Substitutions in an antibody Fv against a GDCCVxC domain-containing protein

The starting design is an antibody Fv modelled against a GDCCVxC domain-containing (seleno)protein from Pseudomonadota. Structures and outcomes alike come from computer prediction, and none is confirmed by experiment.

Target sequence: MIDNKLKLTSTITCPSCGFCCEERMSACQWFYECKQCHALLRAKLGDCCVFCSYGDVPCSPIQQGAGCCKST

Starting design: VH: QVQLQQSGPELVRPGVSVKISCKGSGYTFTDSNMHWVKQSHAESLEWIGVIHPKNGNVNYNQKFKDKATMTVDISSSTAYLELARLTSEDSAIYYCAREDDEYYILDYWGQGTLVTVSS VL: DIVMTQTPKFLLVSAGDKVTITCKASQSVIFVLTWYQQKPGQSPKLLIYYSSKRHTGVPDRFTGSGYGTDFTFTISTVQAEDLAVYFCQQSFQKSTTFGGGTKVEIK

Modelled complex:
């Protein structure tokens, strides 16, 4: 039937200043710069990407139940 | 003075495993992540993975997921890389490198461990 | 994986020359790009991080620039001690990748 629609954006919450920003996700992104305080976020080890660590929507592989981002 | 001291060269036969070590000194071992990097030729660097010593969390390059196992021993401030079922393609210099906890850069590297797989 | 294409592969220069090395990423890495120096028989040494920031103790002759996909590393006045292989590295993605290296030799 109809599959769950992949979400292409995620709202990141900066752990340093609390600023929330909606971002279009790229594959396996490991770093993100907060647009307010400019803190550079790195994905927590064990998480797949920066969106899994700090966002409200995980990256596409996790949404699909495929496990962490696959490299080519 | 931060120093990463790696174990000595390994000459091994195909099919066996090898475990190389990297002892960190001059900093608090659990404050910094440890990376492993393979150098097959002078111009060929490949990232293997990273381990967080405090909690043991890891991230592997998928290419090495079935080849490499990273562990730590906090009590001896030592990180380990185990390479399984060695082939000639695994012959390389293996480096440990410390990730700075402020900037996430690889600011200190071990001297490298030469692994030679001979038939 | 993000492919880092580094050019040239080899430079033979005289002391005092300007050296320019380019890295091109197959997709944007924003500014999360690092340059390393590897002298013969040594491990890599970090020179430049975040595209343009010099690591502590790195001489002013080493500079970097770029954003997105196109990055440049420059040695303004090369010295004999700068004989090395130079690498770029992207860390924007989880599976960090290195450029193919540039061997710099001094006449």
């Amino acid at each position: 039937m109809i599959d769950n629609k992949l979400k292409l954006t995620s709202t990141i919450t900066c752990p340093s200043c609390g600023f929330c920003c909606e971002e279009r996700m790229s594959a396996c992104q490991w770093f993100y710069e907060c647009k307010q305080c400019h803190a550079l976020l790195r994905a927590k080890l064990g998480d797949c990407c920066v969106f899994c660590s700090y966002g409200d929507v995980p990256c596409s592989p996790i949404q699909q139940g495929a496990g962490c981002c696959k490299s080519t | 003075q931060v120093q990463l001291q790696q174990s000595g060269p390994e000459l091994v036969r195909p099919g066996v495993s090898v475990k190389i070590s990297c002892k960190g000194s001059g900093y608090t071992f659990t404050d910094s992540n440890m990376h492993w990097v393979k150098q097959s030729h002078a111009e060929s660097l490949e990232w293997i993975g990273v381990i967080h010593p405090k909690n043991g969390n890891v991230n592997y390059n998928q290419k090495f997921k079935d080849k490499a196992t990273m562990t730590v021993d906090i009590s001896s401030s030592t990180a380990y890389l185990e390479l399984a079922r060695l082939t000639s393609e695994d012959s390389a210099i293996y480096y440990c490198a410390r990730e700075d906890d402020e900037y996430y850069i690889l600011d200190y590297w071990g001297q490298g461990t030469l692994v030679t797989v001979s038939s | 994986d993000i492919v880092m294409t580094q050019t040239p592969k080899f430079l033979l220069v005289s002391a005092g020359d300007k050296v320019t090395i380019t890295c091109k990423a197959s997709q944007s890495v924003i500014f999360v790009l690092t340059w390393y120096q590897q002298k013969p028989g040594q491990s890599p040494k970090l020179l430049i991080y975040y595209s343009s920031k010099r690591h502590t103790g790195v001489p002013d002759r080493f500079t970097g620039s770029g954003y997105g996909t196109d990055f440049t590393f420059t040695i303004s006045t090369v010295q004999a001690e700068d004989l090395a292989v130079y690498f770029c590295q992207q860390s924007f993605q989880k599976s960090t990748t290195f450029g193919g290296g540039t061997k710099v030799e001094i006449k």

Numbering is sequential along each chain and follows no antibody scheme. Heavy Asn33 and the CDR-H2 loop surround target Leu45, while in CDR-H3, Glu99 forms a salt bridge with target Arg42 and Tyr104 lies against target Phe31 and Arg42. Light CDR-L1 and CDR-L2 cover target strand residues Phe31, Glu33 and Leu40, and CDR-L3 makes backbone hydrogen bonds to the target loop from Cys28 to Trp30. Each candidate is built from, and compared with, the parent sequence, meaning the best design so far.

1. Heavy Lys54 has no steady target contact, and heavy Tyr104 rests on target Phe31 and Arg42. Do Lys54 to Arg and Tyr104 to His reduce predicted binding? Result: Yes, they reduce it. Arg54 stays free, His104 keeps only Arg42, and several heavy contacts with target Leu45 disappear. The smaller ring may be unable to span Phe31 and Arg42.

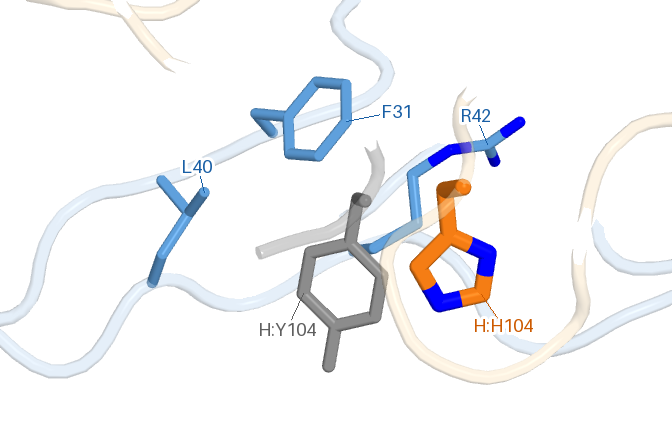
Heavy Tyr104 to His near target Phe31, Leu40 and Arg42, with the old side chain gray, the new one orange and target residues blue. Each close-up shows one of several predicted models, with close polar atoms joined by dashes; the text counts only contacts that most of the models share.

2. Light Phe31 lies against target Glu33 and Leu40, and light Ser91 grazes target Trp30 and Phe31. Are Phe31 to Lys and Ser91 to Glu gain-of-affinity substitutions in the model? Result: Yes, predicted affinity improves greatly, and this becomes the parent sequence. Lys31 forms a salt bridge with Glu33 while still touching Leu40, light Tyr67 gains a hydrogen bond to Glu33, and Glu91 remains peripheral. Lysine plausibly suits a site that is both acidic and greasy, though neither substitution is tested alone.

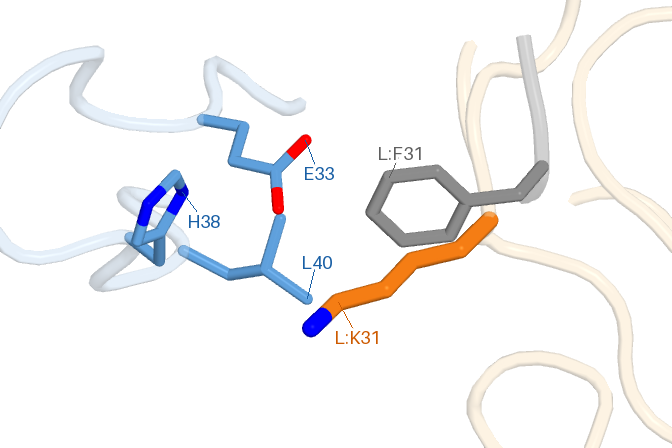
Light Phe31 to Lys near target Glu33, His38 and Leu40.

3. Heavy Ile51 brushes target Leu45, and heavy Glu99 pairs with target Arg42. Before ordering Ile51 to Leu with Glu99 to Asp, should we expect them to hurt binding? Result: Yes, predicted binding suffers. Neither new residue holds a steady contact, the pose shifts, and light Lys31 loses its salt bridge. The shorter aspartate may reach Arg42 less readily.

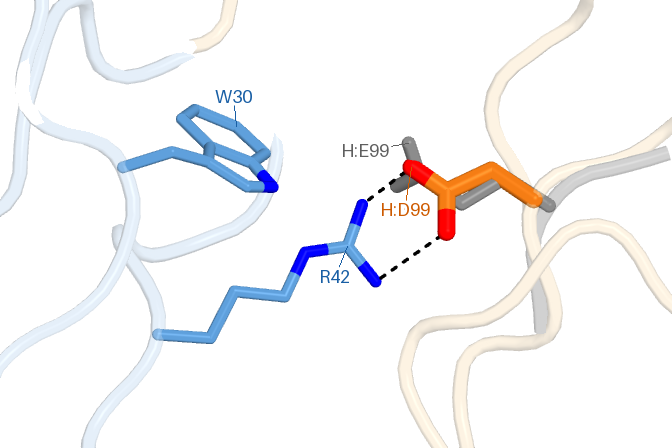
Heavy Glu99 to Asp near target Trp30 and Arg42, with the old binder laid onto the new pose.

4. Heavy Asn57 hydrogen-bonds to the backbone of target Leu45, and light Glu91 skims target Trp30 and Phe31. Do Asn57 to His and Glu91 to Arg reduce modelled binding? Result: Yes, it falls. Both positions keep their contacts, but heavy Trp47 leaves target Trp30 and light Phe92 leaves target Phe31. Reversing the charge at 91 may disturb this neighboring packing.

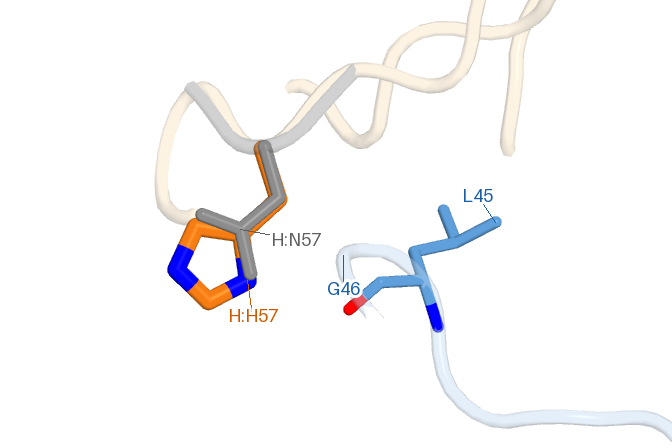
Heavy Asn57 to His near target Leu45 and Gly46.

5. Heavy Asn59 touches target Trp30 and bonds to the backbone of target Gly46. Light Lys94 lies along target Trp30 and Cys69, with a backbone bond to target Cys28. Do Asn59 to Arg and Lys94 to Thr bring a predicted gain of affinity? Result: No, computed affinity drops. Arg59 loses the Gly46 bond, and Thr94 keeps its backbone bond but trades Cys69 for packing against target Cys28 and Gln29. Either loss could matter.

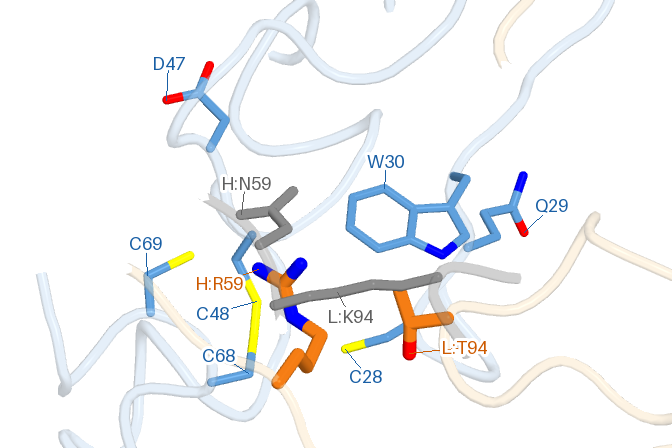
Light Lys94 to Thr and heavy Asn59 to Arg near target Cys28, Trp30 and Cys69.

6. Heavy Ile51 only brushes target Leu45. Light Phe92 presses against target Gln29 and Phe31 and bonds backbone to backbone with target Trp30 and Phe31. Would Ile51 to Phe with Phe92 to Ala be expected to hurt binding? Result: Yes, predicted binding suffers. Phe51 adds nothing new, and Ala92 keeps the backbone bonds but loses the packing, suggesting that the ring itself contributes.

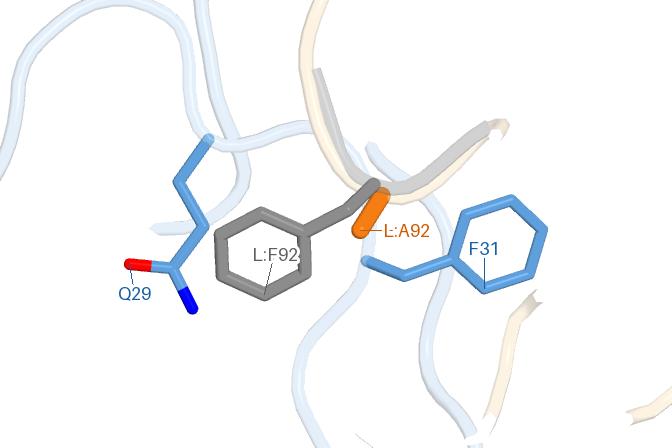
Light Phe92 to Ala near target Gln29 and Phe31.

7. Heavy His52 touches target Leu45, and heavy Tyr104 covers target Phe31 and Arg42. Do His52 to Gly and Tyr104 to Arg reduce predicted binding? Result: Yes, they weaken it. Gly52 loses Leu45, while Arg104 additionally reaches target Trp30 and the backbone of target Ala43. The pose shifts, and the salt bridges of heavy Glu99 and light Lys31 break. A positive charge beside Arg42 may be unwelcome.

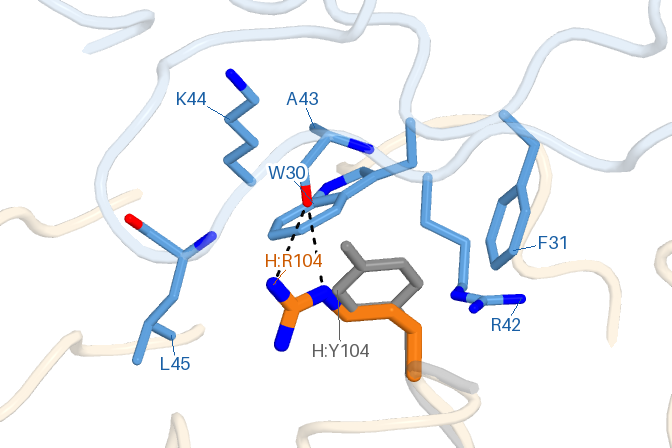
Heavy Tyr104 to Arg near target Trp30, Phe31, Arg42 and Ala43, with the old binder laid onto the new pose.

8. Heavy Asn33 touches target Leu45, and heavy Asn57 bonds to that residue's backbone. Are Asn33 to Phe and Asn57 to Trp gain-of-affinity substitutions in the model? Result: No, they lower predicted affinity. Phe33 still meets Leu45, but Trp57 gives up the bond and only grazes target Trp30, which heavy Trp47 no longer touches. These large rings may fit poorly here.

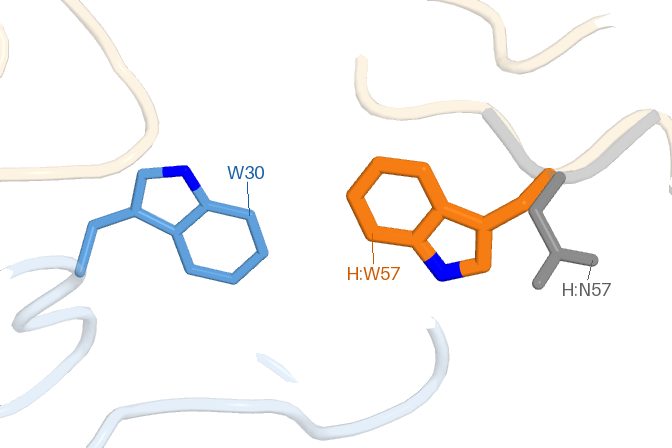
Heavy Asn57 to Trp near target Trp30, with the old binder laid onto the new pose.

9. Heavy Val50 contacts target Leu45, and light Lys94 meets target Cys28, Trp30 and Cys69. Before ordering Val50 to Leu with Lys94 to Tyr, should we expect binding to suffer? Result: No, the predicted effect is essentially neutral, and the parent sequence stays. Leu50 switches to Trp30, and Tyr94 extends to target Lys70 and Ser71 and bonds to the Cys69 backbone. Light Lys31 loses target Glu33 and Leu40, perhaps offsetting those gains.

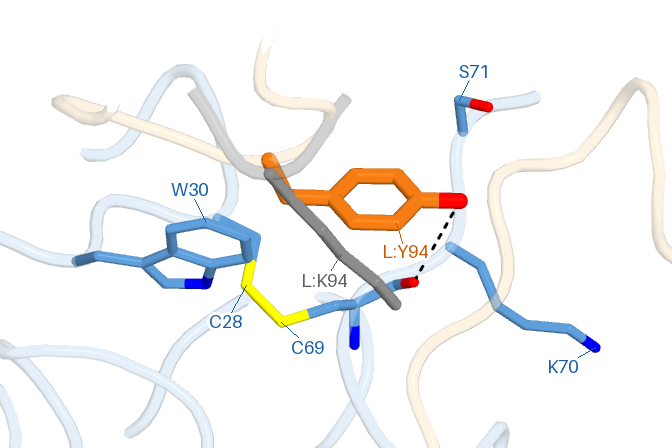
Light Lys94 to Tyr near target Cys28, Trp30, Cys69, Lys70 and Ser71, with the old binder laid onto the new pose.

10. Light Lys31 pairs with target Glu33 and touches target Leu40, while light Lys94 rests on target Trp30 and Cys69. Do Lys31 to Phe and Lys94 to Arg reduce modelled binding? Result: Yes, it declines. Arg94 adds contact with target Cys48 and Cys68, but the restored phenylalanine cannot form the salt bridge, and light Tyr67 loses its bond to Glu33. This fits a preference for polar partners around Glu33.

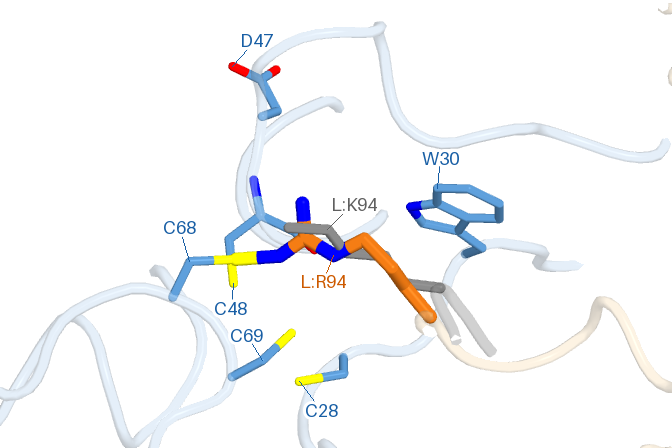
Light Lys94 to Arg near target Trp30, Cys48, Cys68 and Cys69.

11. Heavy Glu99 pairs with target Arg42, and light Phe92 holds target Gln29 through Phe31. Do Glu99 to Asp and Phe92 to Ser bring a predicted gain of affinity? Result: No, computed affinity falls sharply. Asp99 manages the salt bridge in a shifted pose, but Ser92 merely grazes target Trp30 and light Lys94 loses its backbone bond to target Cys28. Loosening of CDR-L3 is a likely cause.

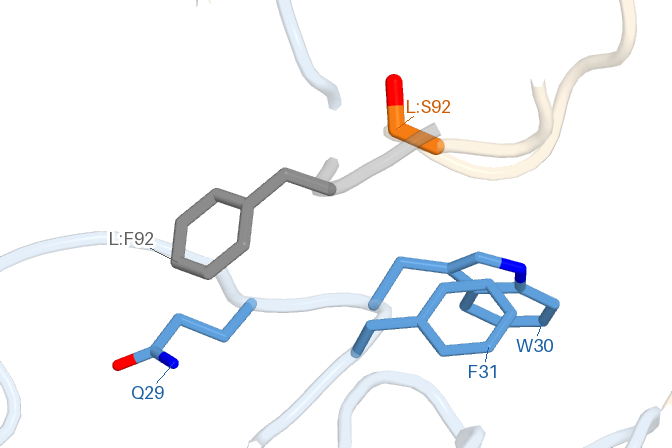
Light Phe92 to Ser near target Gln29, Trp30 and Phe31.

12. Heavy Tyr104 and light Phe92 both lean on target Phe31, and also touch target Arg42 and Gln29, respectively. Would Tyr104 to Asp with Phe92 to Leu be expected to hurt binding? Result: Yes, predicted binding suffers badly. Asp104 bonds to target Trp30 and pairs with Arg42, but heavy Glu99 and light Lys31 lose their salt bridges as the pose shifts. Leu92 keeps its packing without the backbone bond to Phe31. The new polar contacts seem a poor exchange for the rings.

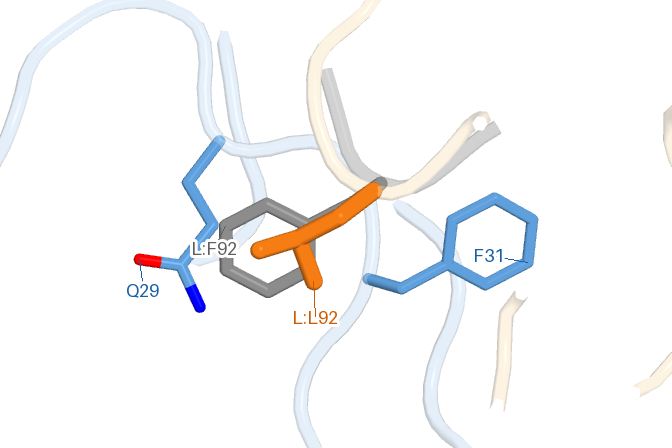
Light Phe92 to Leu near target Gln29 and Phe31.

13. Light Phe92 contacts target Gln29 through Phe31, and light Lys94 contacts target Cys28, Trp30 and Cys69. Do Phe92 to Leu and Lys94 to Phe reduce predicted binding? Result: Yes, by a large margin. Both positions retain their partners and backbone bonds, although light Lys31 loses its salt bridge. The contacts do not explain so large a drop.

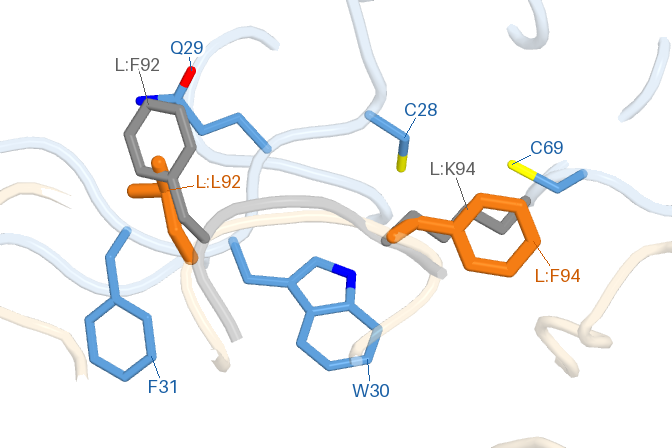
Light Lys94 to Phe and Phe92 to Leu near target Cys28 through Phe31 and Cys69, with the old binder laid onto the new pose.

14. Heavy His52 touches target Leu45, and heavy Tyr103 has no steady target contact. Are His52 to Tyr and Tyr103 to Asp gain-of-affinity substitutions in the model? Result: Yes, predicted affinity improves, and this becomes the parent sequence. Tyr52 covers target Leu45 and Gly46, while Asp103 stays free. Light Tyr50 and Tyr67 settle against target Phe31 and Glu33, respectively, though light Lys31 loses its salt bridge. The larger ring may cover the loop better, but Asp103 could contribute indirectly.

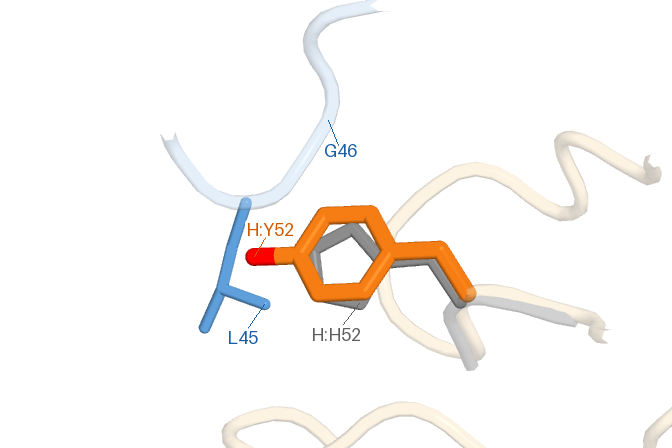
Heavy His52 to Tyr near target Leu45 and Gly46, with the old binder laid onto the new pose.

15. Light Glu91 skims target Trp30 and Phe31, and light Gln93 skims target Ala27 through Trp30. Before ordering Glu91 to Gln with Gln93 to Asp, should we expect them to hurt binding? Result: Yes, predicted binding suffers. Both remain marginal, with Asp93 no longer reaching Ala27. Charge placement may matter, but the contacts offer no clear explanation.

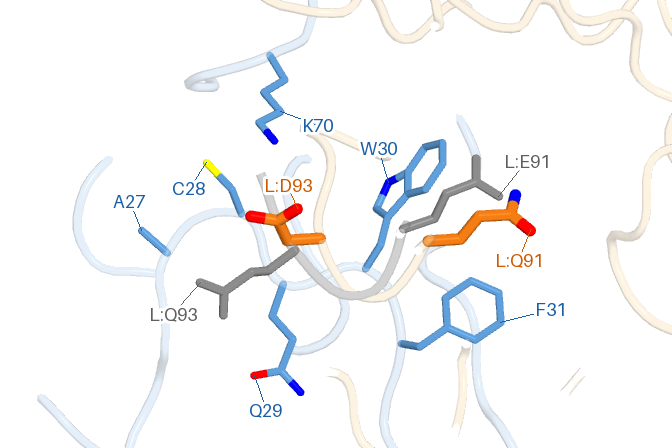
Light Gln93 to Asp and Glu91 to Gln near target Ala27 through Phe31.

16. Heavy Tyr52 covers target Leu45 and Gly46, and heavy Asn59 now only brushes target Cys28, Trp30, Cys68 and Cys69. Do Tyr52 to Ala and Asn59 to Arg reduce modelled binding? Result: Yes, severely. Ala52 keeps only Leu45, and Arg59 rests on Trp30, which light Thr96 no longer touches. Light Lys31 regains its salt bridge, but that apparently cannot make up for the lost packing.

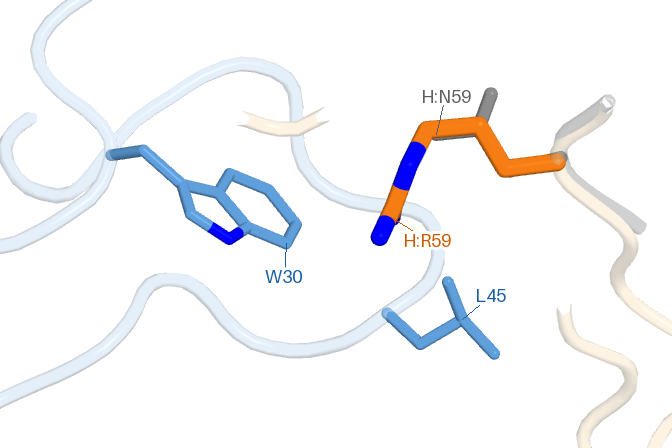
Heavy Asn59 to Arg near target Trp30 and Leu45, with the old binder laid onto the new pose.

17. Heavy Tyr52 lies over target Leu45 and Gly46, and light Phe92 against target Gln29 and Phe31. Do Tyr52 to Glu and Phe92 to Tyr bring a predicted gain of affinity? Result: No, computed affinity drops. Tyr92 keeps its contacts and adds a hydrogen bond to Gln29, but Glu52 loses Gly46, and light Val32 and Tyr50 lose packing on the target strands. An acid probably suits the greasy Leu45 less well than a ring.

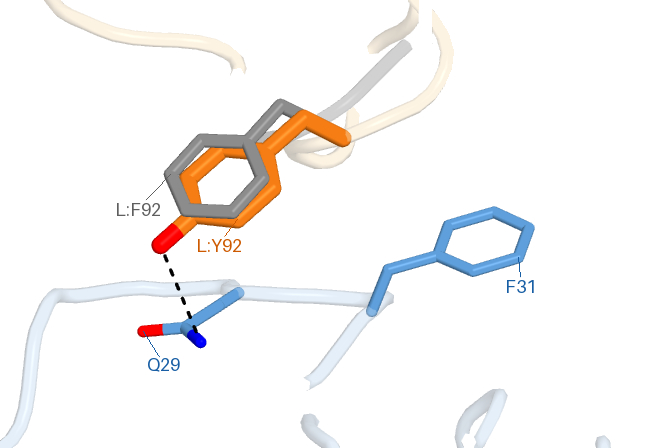
Light Phe92 to Tyr near target Gln29 and Phe31.

18. Light Gln93 skims target Ala27 through Trp30, and light Thr96 touches Trp30. Would Gln93 to Arg with Thr96 to Leu be expected to hurt binding? Result: Yes, predicted binding suffers. Arg93 bonds to target Ser26 and the Ala27 backbone, and Leu96 keeps Trp30. However, heavy Tyr52 loses target Gly46 and light Lys94 loses a bond to the backbone of target Cys69, which may outweigh those gains.

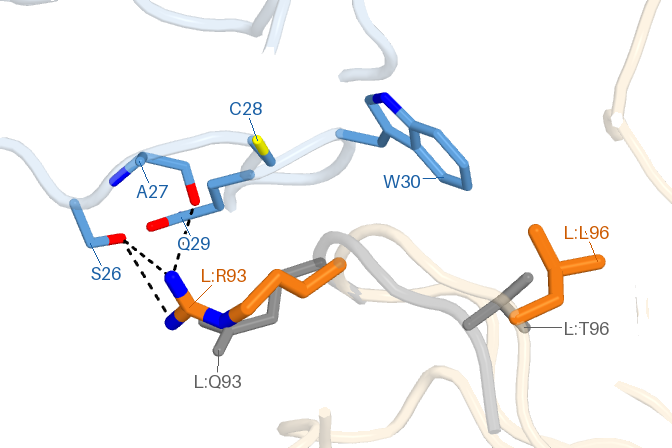
Light Gln93 to Arg and Thr96 to Leu near target Ser26 through Trp30.

The best design is candidate 14, carrying light Phe31 to Lys and Ser91 to Glu, and heavy His52 to Tyr and Tyr103 to Asp. It is predicted to bind far better than the start, with a confidently modelled interface.

Final design: VH: QVQLQQSGPELVRPGVSVKISCKGSGYTFTDSNMHWVKQSHAESLEWIGVIYPKNGNVNYNQKFKDKATMTVDISSSTAYLELARLTSEDSAIYYCAREDDEDYILDYWGQGTLVTVSS VL: DIVMTQTPKFLLVSAGDKVTITCKASQSVIKVLTWYQQKPGQSPKLLIYYSSKRHTGVPDRFTGSGYGTDFTFTISTVQAEDLAVYFCQQEFQKSTTFGGGTKVEIK

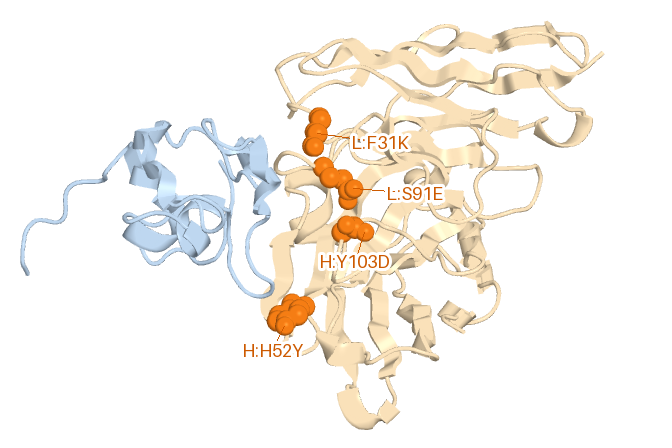
The final complex, with the target pale blue, the binder pale orange and side chains that differ from the start as orange spheres.

What does this target want from a binder? The predictions favor aromatic cover: heavy Tyr52 over target Leu45 and Gly46, heavy Tyr104 against target Phe31 and Arg42, and light Phe92 against target Gln29 and Phe31. They favor a long acid at heavy 99 for target Arg42, and light Lys31 and Tyr67 around target Leu40 and Glu33, although the lysine's salt bridge appears dispensable. Heavy Trp47 and light Lys94 and Thr96 enclose target Trp30, light Val32 and Tyr50 cover target Phe31 and Leu40, and light 92 and 94 supply backbone hydrogen bonds.

Because substitutions come in pairs, single-residue preferences remain inferences. With that caution, the predictions favor keeping light Glu91 and avoiding small or charged replacements for the key rings, leucine at light 92, aspartate at heavy 99, bulky residues at heavy 57 and 59, and added contacts that cost existing ones.